This antibody Fv, a heavy chain (HC) paired with a light chain (LC), is designed against the GH36 C-terminal domain-containing protein from Lactiplantibacillus.

Target sequence, which may be one domain of the full protein: MIKYQQLKSTFIKAHFYRLPTTRHVVAWLLVTADKKQAICCYLNGLNSAVKTQHPLPLHYLDAELTYSDSSGNSYTGHQLNTMGIPLKPTNADFTSQLIYLRQS

Starting design, with each chain numbered sequentially from its first residue: VH: EVQLVQSGAEVKKPGESLKISCKASGYTSDDLFIGWVRQMPGKGLEWMGIIFRPIDLPRYSPSFQGQVTISADKSISTAYLQWSSLKASDTAMYYCARLDLLSGSLAYWGQGTLVTVSS VL: DIQMTQSPSSLSASVGDRVTITCQASQDTNDYLNWYQQKPGKAPKLLIYDDDDLATGVPSRFSGSGSGTDFTLTISSLQPEDIATYYCQQSDGGNGITFGQGTKVEIK

A model of the two together, with the target as the first chain:
Amino acid sequence: MIKYQQLKSTFIKAHFYRLPTTRHVVAWLLVTADKKQAICCYLNGLNSAVKTQHPLPLHYLDAELTYSDSSGNSYTGHQLNTMGIPLKPTNADFTSQLIYLRQS
Amino acid sequence: EVQLVQSGAEVKKPGESLKISCKASGYTSDDLFIGWVRQMPGKGLEWMGIIFRPIDLPRYSPSFQGQVTISADKSISTAYLQWSSLKASDTAMYYCARLDLLSGSLAYWGQGTLVTVSS
Amino acid sequence: DIQMTQSPSSLSASVGDRVTITCQASQDTNDYLNWYQQKPGKAPKLLIYDDDDLATGVPSRFSGSGSGTDFTLTISSLQPEDIATYYCQQSDGGNGITFGQGTKVEIK
């Protein structure tokens, strides 16, 4: 389990980016200065399971690194920046979700 | 219903410290970002900065970097704005506001905290 | 950082008049523009979001339009309770938020 409150020192100099999204998905990306770690946070609107079928491009990662999420999935930075990260559907309205990515 | 309740008005002298608070209540599970806005007497709204509450990480408008401290205590759903040494020019109304993640707008505002700094 | 310029800085109009306030961004960040109303002695409140969507409880005499860098708030028939200062707002394409300088609306 990731305790996000313990990541403050890692992200103290991180860049905050508002990601290009639709009206039904709002997303932010926090990227460390060396781009080795990131937090994506996003919110789906009401009945958003259909809206989360499209991956969310992250744009600001290092295209040449490989990243892992907390579930063990691996992605290249190029894939995450261009094709995007899969968003999990939820029927919980206005609930934010966090995805922690680290260089693997 | 989302409510942002700010701490009460303050009358201070130059050089004193101050920490004012903004407590979120109601449907607050999604208050990832709380921002602070200054309004000097008779002036417009000035963006001061924002706190990313899950990791207590602030970011400041360039005009306010180094002038104030923005922080949060997630366990009590509270954000803070703090001065180590007040100046008379800090006299103003201070609002907190919650970023609505769907609209990207400041949909919920606190009632304001009037800070008066005079000798 | 973007700059938001509102016009006019203030205006006086009669009850029933059509009022138009403009907001110009220094660059197109491809972000939505929001409008806030601040009545004297009160906290600001969201009036219009996403360029043209009315916030809950806002009368239909308010409307927003525009795109890119040029945006307009219109009050189709000014009422006494519309005495306020109006602010536009956009994100700055990064970590911050930018407000326009405000437009004060008064009744003649």
């Amino acid at each position: 389990m990731i305790k996000y409150q313990q990541l403050k020192s890692t992200f103290i100099k991180a860049h905050f980016y508002r990601l290009p999204t639709t009206r039904h998905v709002v997303a932010w990306l926090l990227v460390t200065a060396d781009k080795k770690q990131a937090i994506c946070c996003y919110l789906n609107g009401l009945n958003s399971a259909v809206k989360t079928q499209h991956p969310l491009p992250l744009h600001y990662l290092d295209a040449e690194l490989t990243y892992s999420d907390s579930s063990g999935n691996s992605y290249t930075g190029h894939q995450l920046n261009t094709m995007g990260i899969p968003l999990k559907p939820t029927n919980a309205d206005f609930t934010s979700q966090l995805i922690y990515l680290r260089q693997s | 219903e989302v409510q942002l309740v700010q701490s009460g008005a303050e009358v201070k002298k130059p050089g004193e410290s101050l920490k004012i608070s903004c407590k979120a209540s109601g449907y607050t599970s999604d208050d990832l970002f709380i921002g602070w806005v200054r309004q000097m007497p008779g002036k417009g709204l000035e963006w001061m900065g924002i706190i990313f509450r899950p990791i207590d990480l602030p970011r400041y408008s360039p005009s306010f970097q180094g002038q104030v401290t923005i922080s949060a205590d997630k366990s009590i759903s509270t954000a803070y704005l703090q001065w180590s040494s007040l100046k008379a020019s800090d006299t103003a109304m201070y609002y907190c506001a919650r970023l609505d993640l769907l609209s990207g707008s400041l949909a919920y505002w606190g009632q304001g905290t009037l800070v008066t700094v005079s000798s | 950082d973007i700059q938001m310029t509102q016009s006019p800085s203030s205006l006086s109009a009669s009850v029933g008049d059509r009022v138009t306030i403009t907001c110009q961004a220094s660059q197109d960040t491809n972000d939505y523009l929001n409008w806030y109303q601040q009545k004297p002695g009160k906290a600001p409140k969201l009036l219009i979001y996403d360029d043209d969507d009315l916030a809950t409880g806002v009368p239909s005499r308010f409307s927003g339009s525009g795109s890119g860098t040029d945006f307009t708030l219109t009050i189709s028939s000014l009422q006494p309770e519309d005495i306020a200062t109006y602010y536009c707002q956009q994100s700055d394409g990064g970590n911050g938020i930018t407000f326009g300088q405000g437009t004060k609306v008064e009744i003649k």

Every structure described here, and every gain, loss or tie, is a computational estimate and not a laboratory measurement.

The first design changes two residues in the third heavy-chain loop, CDR-H3: HC L99H + HC L101P. In the starting design, HC L99 packs against the target's W28, while HC L101 reaches the target's V26 and L43. Together the edits are predicted to improve binding by a large margin, so this becomes the best design so far. H99 keeps the contact with W28, and P101 holds on to L43 but trades V26 for F94. Nearby, HC L32 picks up contacts with W28 and L43. One plausible contribution is proline's rigidity, which could help hold the loop in shape, but the edits arrive as a pair and neither can claim the gain.

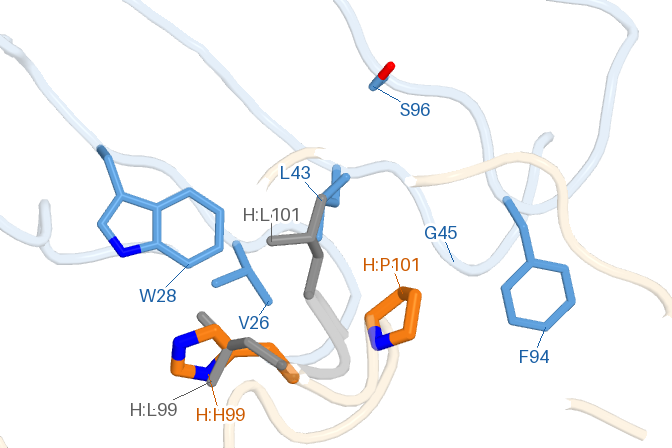
HC L99H and HC L101P near the target's V26, W28, L43, G45, F94 and S96, with the old side chains in gray, the new ones in orange and the target's residues in blue. Only one of the repeated predictions is pictured each time, with dashes for its possible hydrogen bonds; some don't hold up in repeat predictions, and the text doesn't count them.

Next comes a single edit in CDR-H1, HC T28S. T28 sits at the margin of the interface, where it makes only a glancing contact with the target's F94. Predicted binding is essentially unchanged, and the best design so far stays as it was. S28 makes no lasting contact with the target. Serine is threonine without its methyl group, so the likely reading is that very little was there to lose.

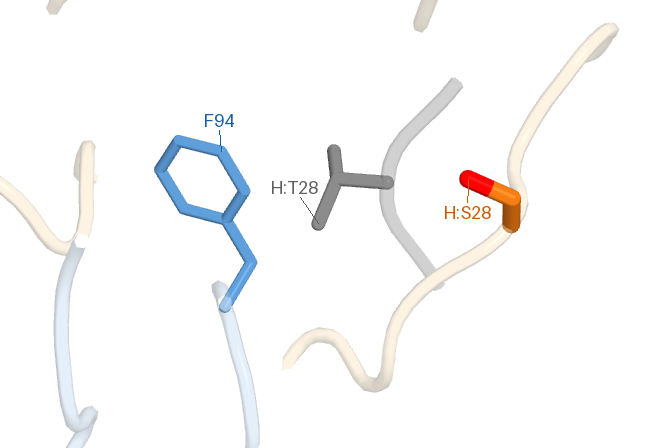
HC T28S beside the target's F94.

The third design edits CDR-H2 with HC F52E. F52 lies against a greasy patch of the target, touching F16, L30 and C41. The edit is predicted to impair binding severely, and it is not carried forward. The model can no longer place E52 against the target with any confidence, so there are no new contacts to interpret. The probable problem is charge: glutamate puts a carboxylate where an aromatic ring had been surrounded by mostly nonpolar side chains.

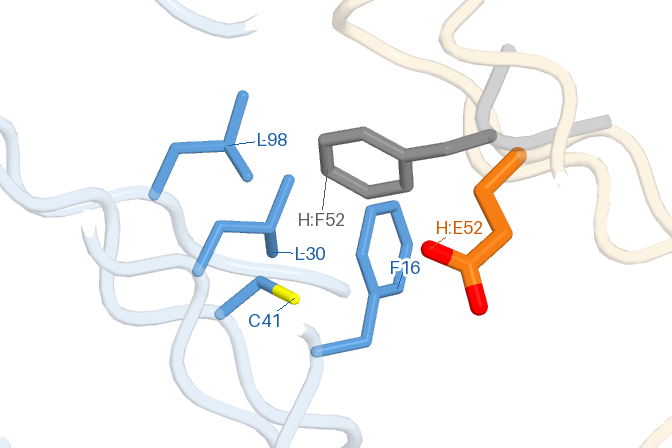
HC F52E laid onto the earlier design's pose, near the target's F16, L30, C41 and L98.

Another pair follows, HC R59H + HC S103R. In CDR-H2, the side chain of R59 hydrogen-bonds to the backbone of the target's F11, I12 and A14 and also packs on F16. S103, in CDR-H3, has no lasting contact with the target. This design underperforms the best so far in silico by a wide margin, so both residues revert. Neither H59 nor R103 gets a reliable placement. Histidine is shorter than arginine and may not be able to replace its set of hydrogen bonds, though the added arginine at 103 could equally be at fault.

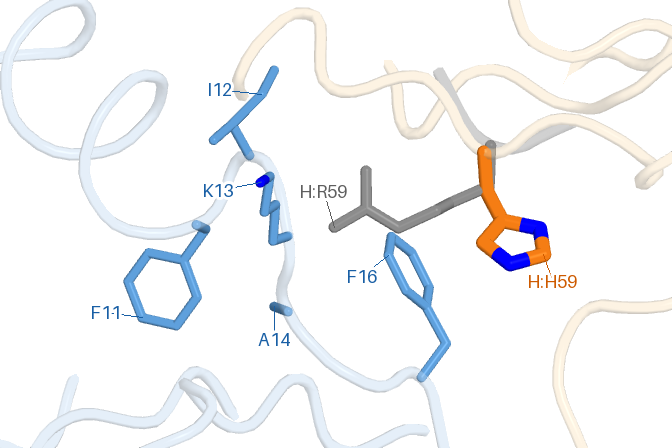
HC R59H near the target's F11, I12, K13, A14 and F16.

The fifth design combines HC L57I + HC P101S. L57, in CDR-H2, packs on the target's F11, I12 and F16; P101 is the CDR-H3 proline that rests on L43 and F94. Predicted binding is weaker, and the best design so far is kept. I57 retains all three of its predecessor's contacts. S101, by contrast, only grazes V26 and L43 and loses F94. Serine is small and polar, which may suit this nonpolar spot poorly. The contacts therefore point toward position 101, but the paired edits leave that unproven.

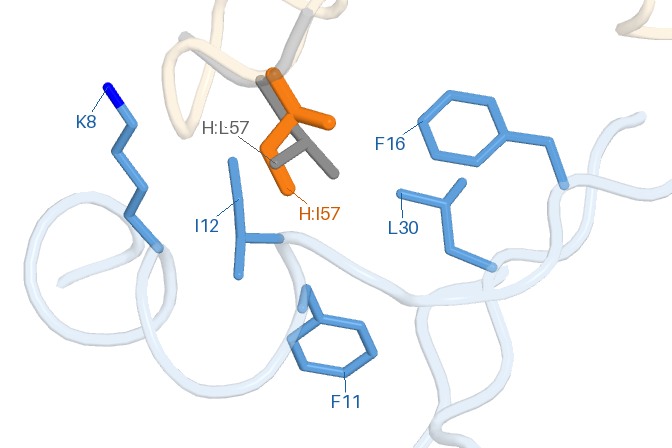
HC L57I near the target's K8, F11, I12, F16 and L30.

HC F33Y is about as small as an aromatic edit gets, adding one hydroxyl group to a ring. F33 sits in CDR-H1 and packs between the target's F16 and W28. The edit is predicted to destabilize the complex strongly, and F33 is retained. The model offers no dependable position for Y33. A likely explanation is that the hydroxyl brings extra bulk and polarity to a place that accommodates only the plain ring, but without a trustworthy pose this remains a guess.

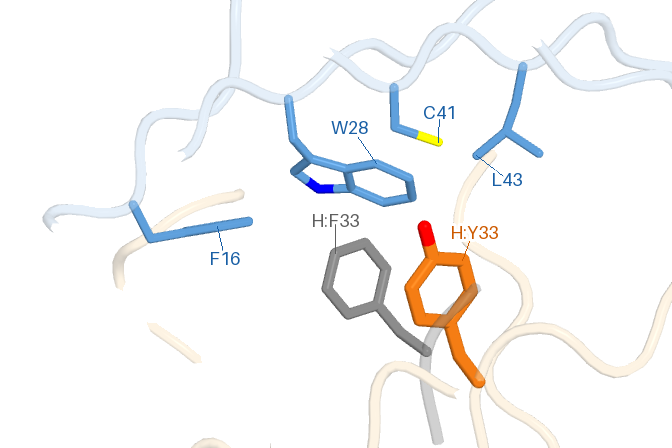
HC F33Y near the target's F16, W28, C41 and L43.

The seventh design returns to CDR-H3 with HC L102E, swapping a greasy side chain for an acidic one. In the best design so far, L102 touches only the target's G45. The edit is predicted to improve binding, a plain gain, and it is carried forward. The side chain of E102 hydrogen-bonds to the target's H24 and to the backbone of L46, while packing on G45 and F94. Its neighbor P101 also gains contacts with N44 and G45. Here an acidic group probably pays off because it has polar partners within reach, which leucine could not use.

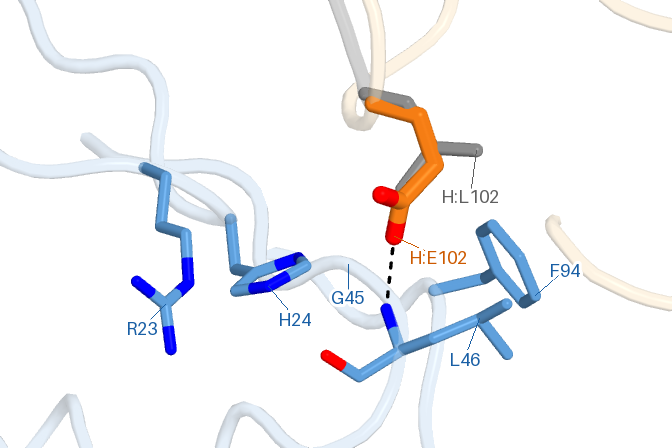
HC L102E near the target's R23, H24, G45, L46 and F94.

Now one edit falls in each chain: HC H99L + LC N95T. H99 packs on the target's W28. LC N95, in the third light-chain loop, CDR-L3, makes slight contact with F16. Predicted binding is weaker than for the best design so far, which remains in place. L99 has only a marginal contact with W28, whereas T95 packs properly on F16. HC L32 also loses W28, and HC F52 loses I39 and L98. Leucine lacks histidine's aromatic ring, which may matter beside a tryptophan, but the pairing prevents a firm verdict on either edit.

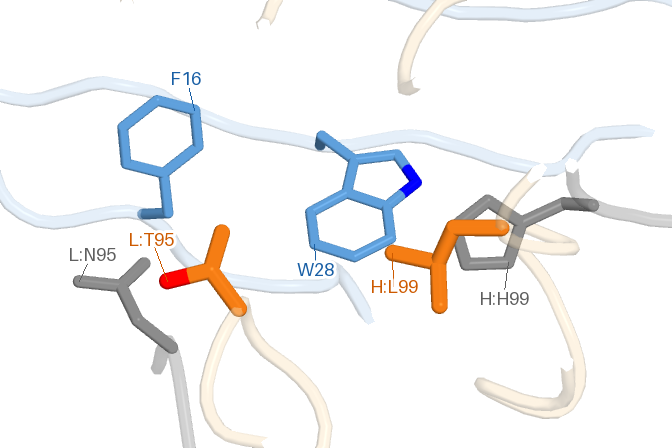
HC H99L and LC N95T near the target's F16 and W28, with the old binder laid onto the new pose.

LC N95V tests the same light-chain position on its own, again starting from an asparagine that just reaches the target's F16. This design outperforms the previous best in silico by a plain margin and takes its place. V95 packs on F16, a contact that probably favors valine's nonpolar side chain over asparagine's polar amide. The gain comes despite some losses elsewhere: HC L32 no longer packs on L43, and HC E102 gives up its hydrogen bond to the backbone of L46.

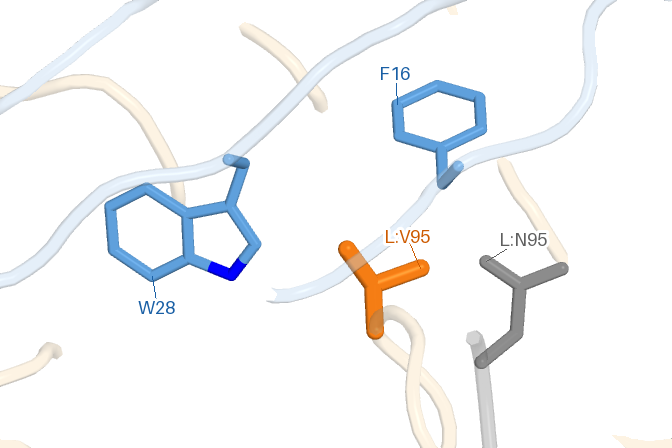
LC N95V near the target's F16 and W28.

The tenth design places two lysines in CDR-H2: HC F52K + HC I55K. By this stage F52 packs on the target's F16, L30, I39, C41 and L98, and I55 packs on Y4, L7, K8 and F11. Binding is predicted to be far weaker, and neither lysine is kept. Both new side chains lack a credible position in the model. Two positive charges in largely nonpolar surroundings are a likely cause, and K55 would also arrive near the target's own positively charged K8. How the damage divides between the two edits is unknown.

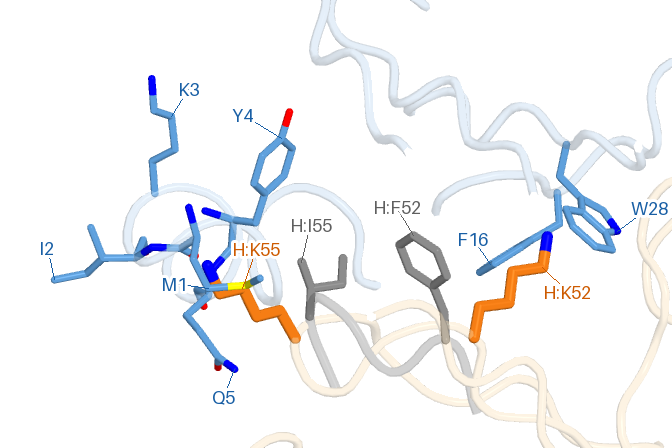
HC F52K and HC I55K laid onto the earlier design's pose, near the target's M1, I2, K3, Y4, Q5, F16 and W28.

Two larger nonpolar side chains come next, HC R59L + LC V95F. The side chain of R59 hydrogen-bonds to the backbone of the target's I12 and A14 and packs on F16; LC V95 packs on F16 too. The pair is predicted to impair binding severely, and the best design so far stands. L59 packs on K13 and F16 but cannot form arginine's hydrogen bonds, which may be part of the cost. F95, although bigger than valine, makes only light contact with H15 and F16. New contacts from HC S29 and HC D30 to F94 and S96 do not rescue the design.

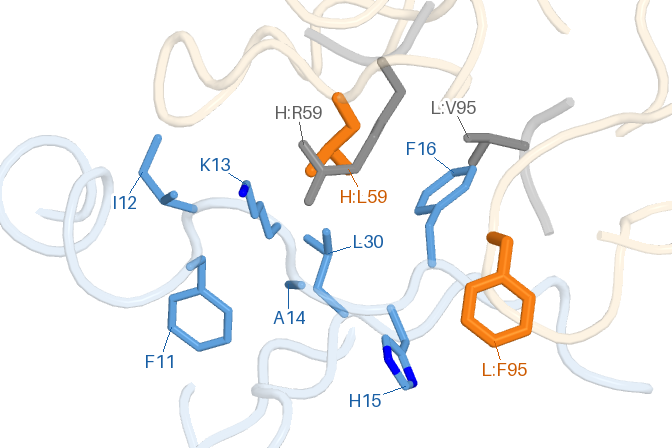
HC R59L and LC V95F near the target's F11, I12, K13, A14, H15, F16 and L30.

HC P101K changes the CDR-H3 proline alone. P101 now packs on the target's L43, N44, G45 and F94. This design is predicted to bind less well than the best so far, so the proline stays. K101 keeps F94 but loses the other three contacts. Lysine's long, flexible, charged side chain is probably a poor replacement for a compact nonpolar residue here. HC L32 gains L43 and HC I55 gains I39, yet these do not make up the difference.

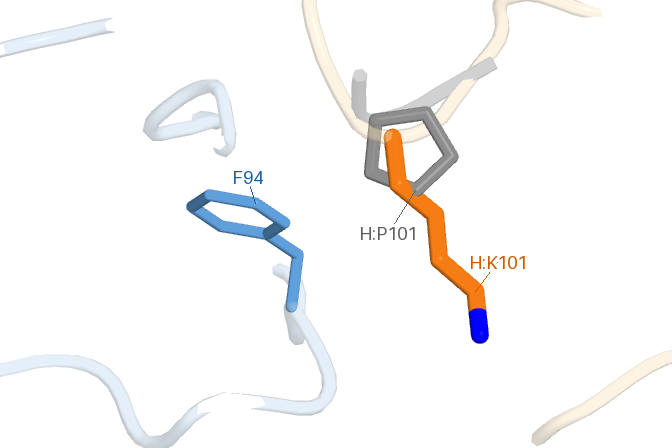
HC P101K near the target's F94, with the old binder laid onto the new pose.

HC I55V trims a single carbon from a CDR-H2 side chain that packs on the target's Y4, L7, K8 and F11. It is predicted to make no real difference, and isoleucine is retained. V55 still packs on Y4, L7 and K8, losing only F11. Both residues are branched and nonpolar, which probably explains why the swap is tolerated.

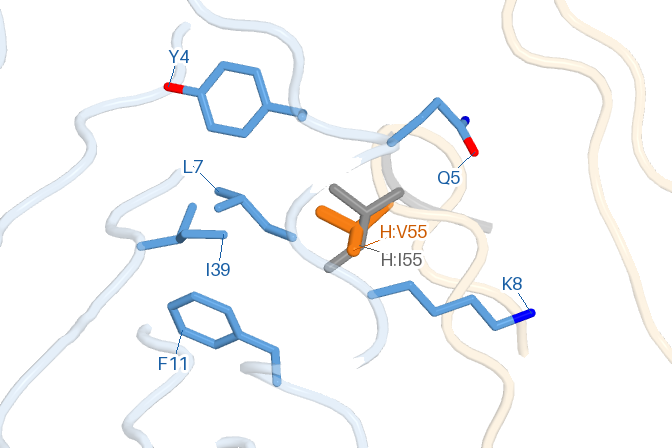
HC I55V near the target's Y4, Q5, L7, K8, F11 and I39.

The next design joins HC D30G + HC P101N. In CDR-H1, the backbone of D30 hydrogen-bonds to the target's S96, while P101 packs on L43, N44, G45 and F94. Predicted binding is weaker, and the design is set aside. G30 preserves the backbone hydrogen bond. N101 still packs on L43 and F94, and its side chain adds hydrogen bonds to the backbone of N44 and T95. New hydrogen bonds evidently do not guarantee a better prediction. Both edits may loosen their loops, since glycine is more flexible than aspartate and asparagine more flexible than proline, but their effects cannot be separated.

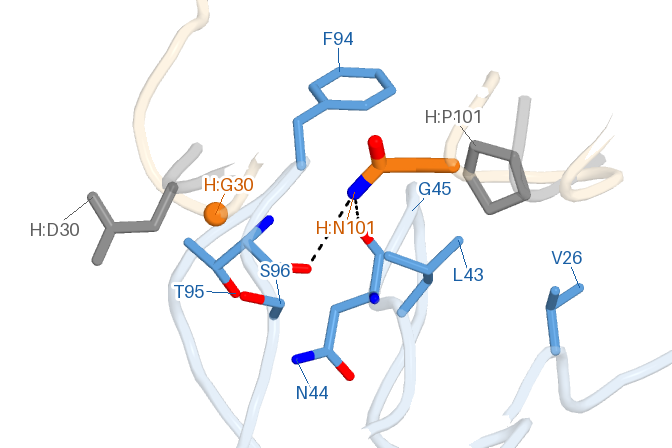
HC D30G and HC P101N near the target's V26, L43, N44, G45, F94, T95 and S96.

HC F52V + HC G104Q keeps position 52 nonpolar but makes it much smaller. F52 has its five contacts with the target's F16, L30, I39, C41 and L98, while the backbone of G104, in CDR-H3, hydrogen-bonds to R18. The pair is predicted to destabilize the complex strongly, and both original residues remain. Neither V52 nor Q104 is positioned with confidence. Valine may be too small to fill the space left by phenylalanine, although replacing glycine at 104 could also be responsible.

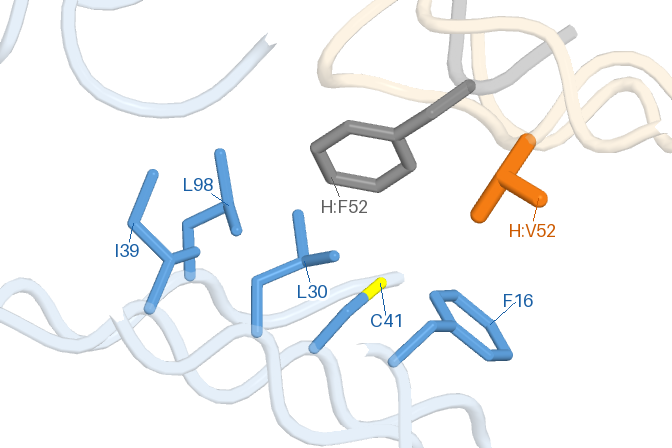
HC F52V near the target's F16, L30, I39, C41 and L98.

The last design tries leucine at the same place, with a light-chain partner: HC F52L + LC G93Y. F52 starts from the same five contacts, and G93, in CDR-L3, pairs backbone to backbone with the target's R18. The combination underperforms the best design in silico by a plain margin and is not adopted. L52 keeps only L30. Y93 packs on F16 and W28, but the backbone pairing with R18 is gone and LC V95 no longer packs on F16. Leucine's lack of an aromatic ring may explain the thinner contact at 52, while Y93 may add disruption of its own.

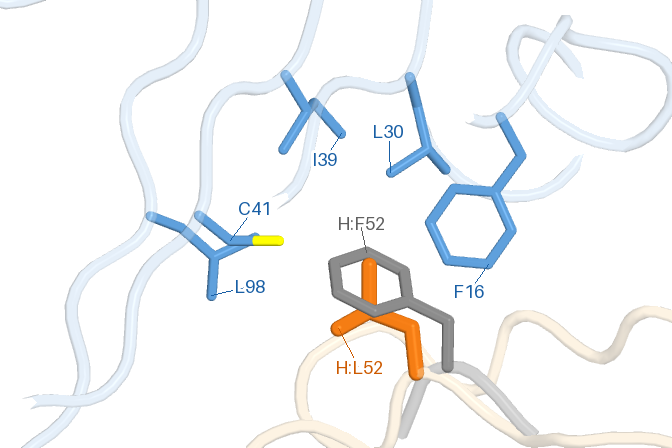
HC F52L near the target's F16, L30, I39, C41 and L98.

The overall best is therefore the design that carries HC L99H, HC L101P, HC L102E and LC N95V, and its predicted binding is far stronger than that of the starting design.

Final design: VH: EVQLVQSGAEVKKPGESLKISCKASGYTSDDLFIGWVRQMPGKGLEWMGIIFRPIDLPRYSPSFQGQVTISADKSISTAYLQWSSLKASDTAMYYCARHDPESGSLAYWGQGTLVTVSS VL: DIQMTQSPSSLSASVGDRVTITCQASQDTNDYLNWYQQKPGKAPKLLIYDDDDLATGVPSRFSGSGSGTDFTLTISSLQPEDIATYYCQQSDGGVGITFGQGTKVEIK

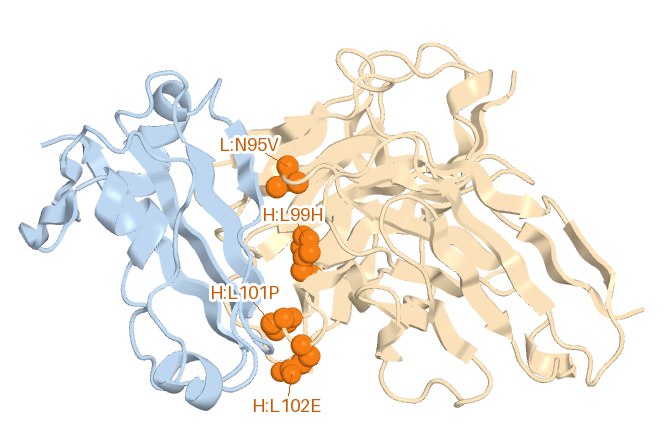
The whole final complex, with the target in pale blue, the binder in pale orange and the side chains that differ from the start shown as orange spheres.

What the predictions favor, above all, is a nonpolar, aromatic core supplied by the heavy chain. Position 52 wants phenylalanine, which packs on the target's F16, L30, I39, C41 and L98. Glutamate alone is strongly unfavorable there, and lysine, valine and leucine all appear in weaker designs, though each came with a second edit. Position 33 also wants phenylalanine, against F16 and W28; even tyrosine is a poor substitute. Position 55 accepts isoleucine or valine, while lysine there was tried only alongside F52K.

Around that core, the requirements are more specific. HC P101 suits the surface formed by L43, N44, G45 and F94: lysine alone is worse, and serine and asparagine fared worse in combinations. HC E102 shows that acidity can help at the edge, where H24 offers a polar partner. On the light chain, a compact nonpolar valine at 95 suits F16, while the bulkier phenylalanine was tested only in a losing pair.

Some advice is more tentative. Keeping HC R59 looks sensible, because its side chain hydrogen-bonds to the backbone of I12 and A14, and both designs that replaced it fell far behind, each with another edit present. Histidine at HC 99 beside W28 is likewise favored only in paired comparisons. Glycines at HC 104 and LC 93, whose backbones bond to R18, are also best left alone until they are tested singly. The main things to avoid are charge within the nonpolar core, shrinking F52, and assuming that a new contact or hydrogen bond will make up for a lost fit.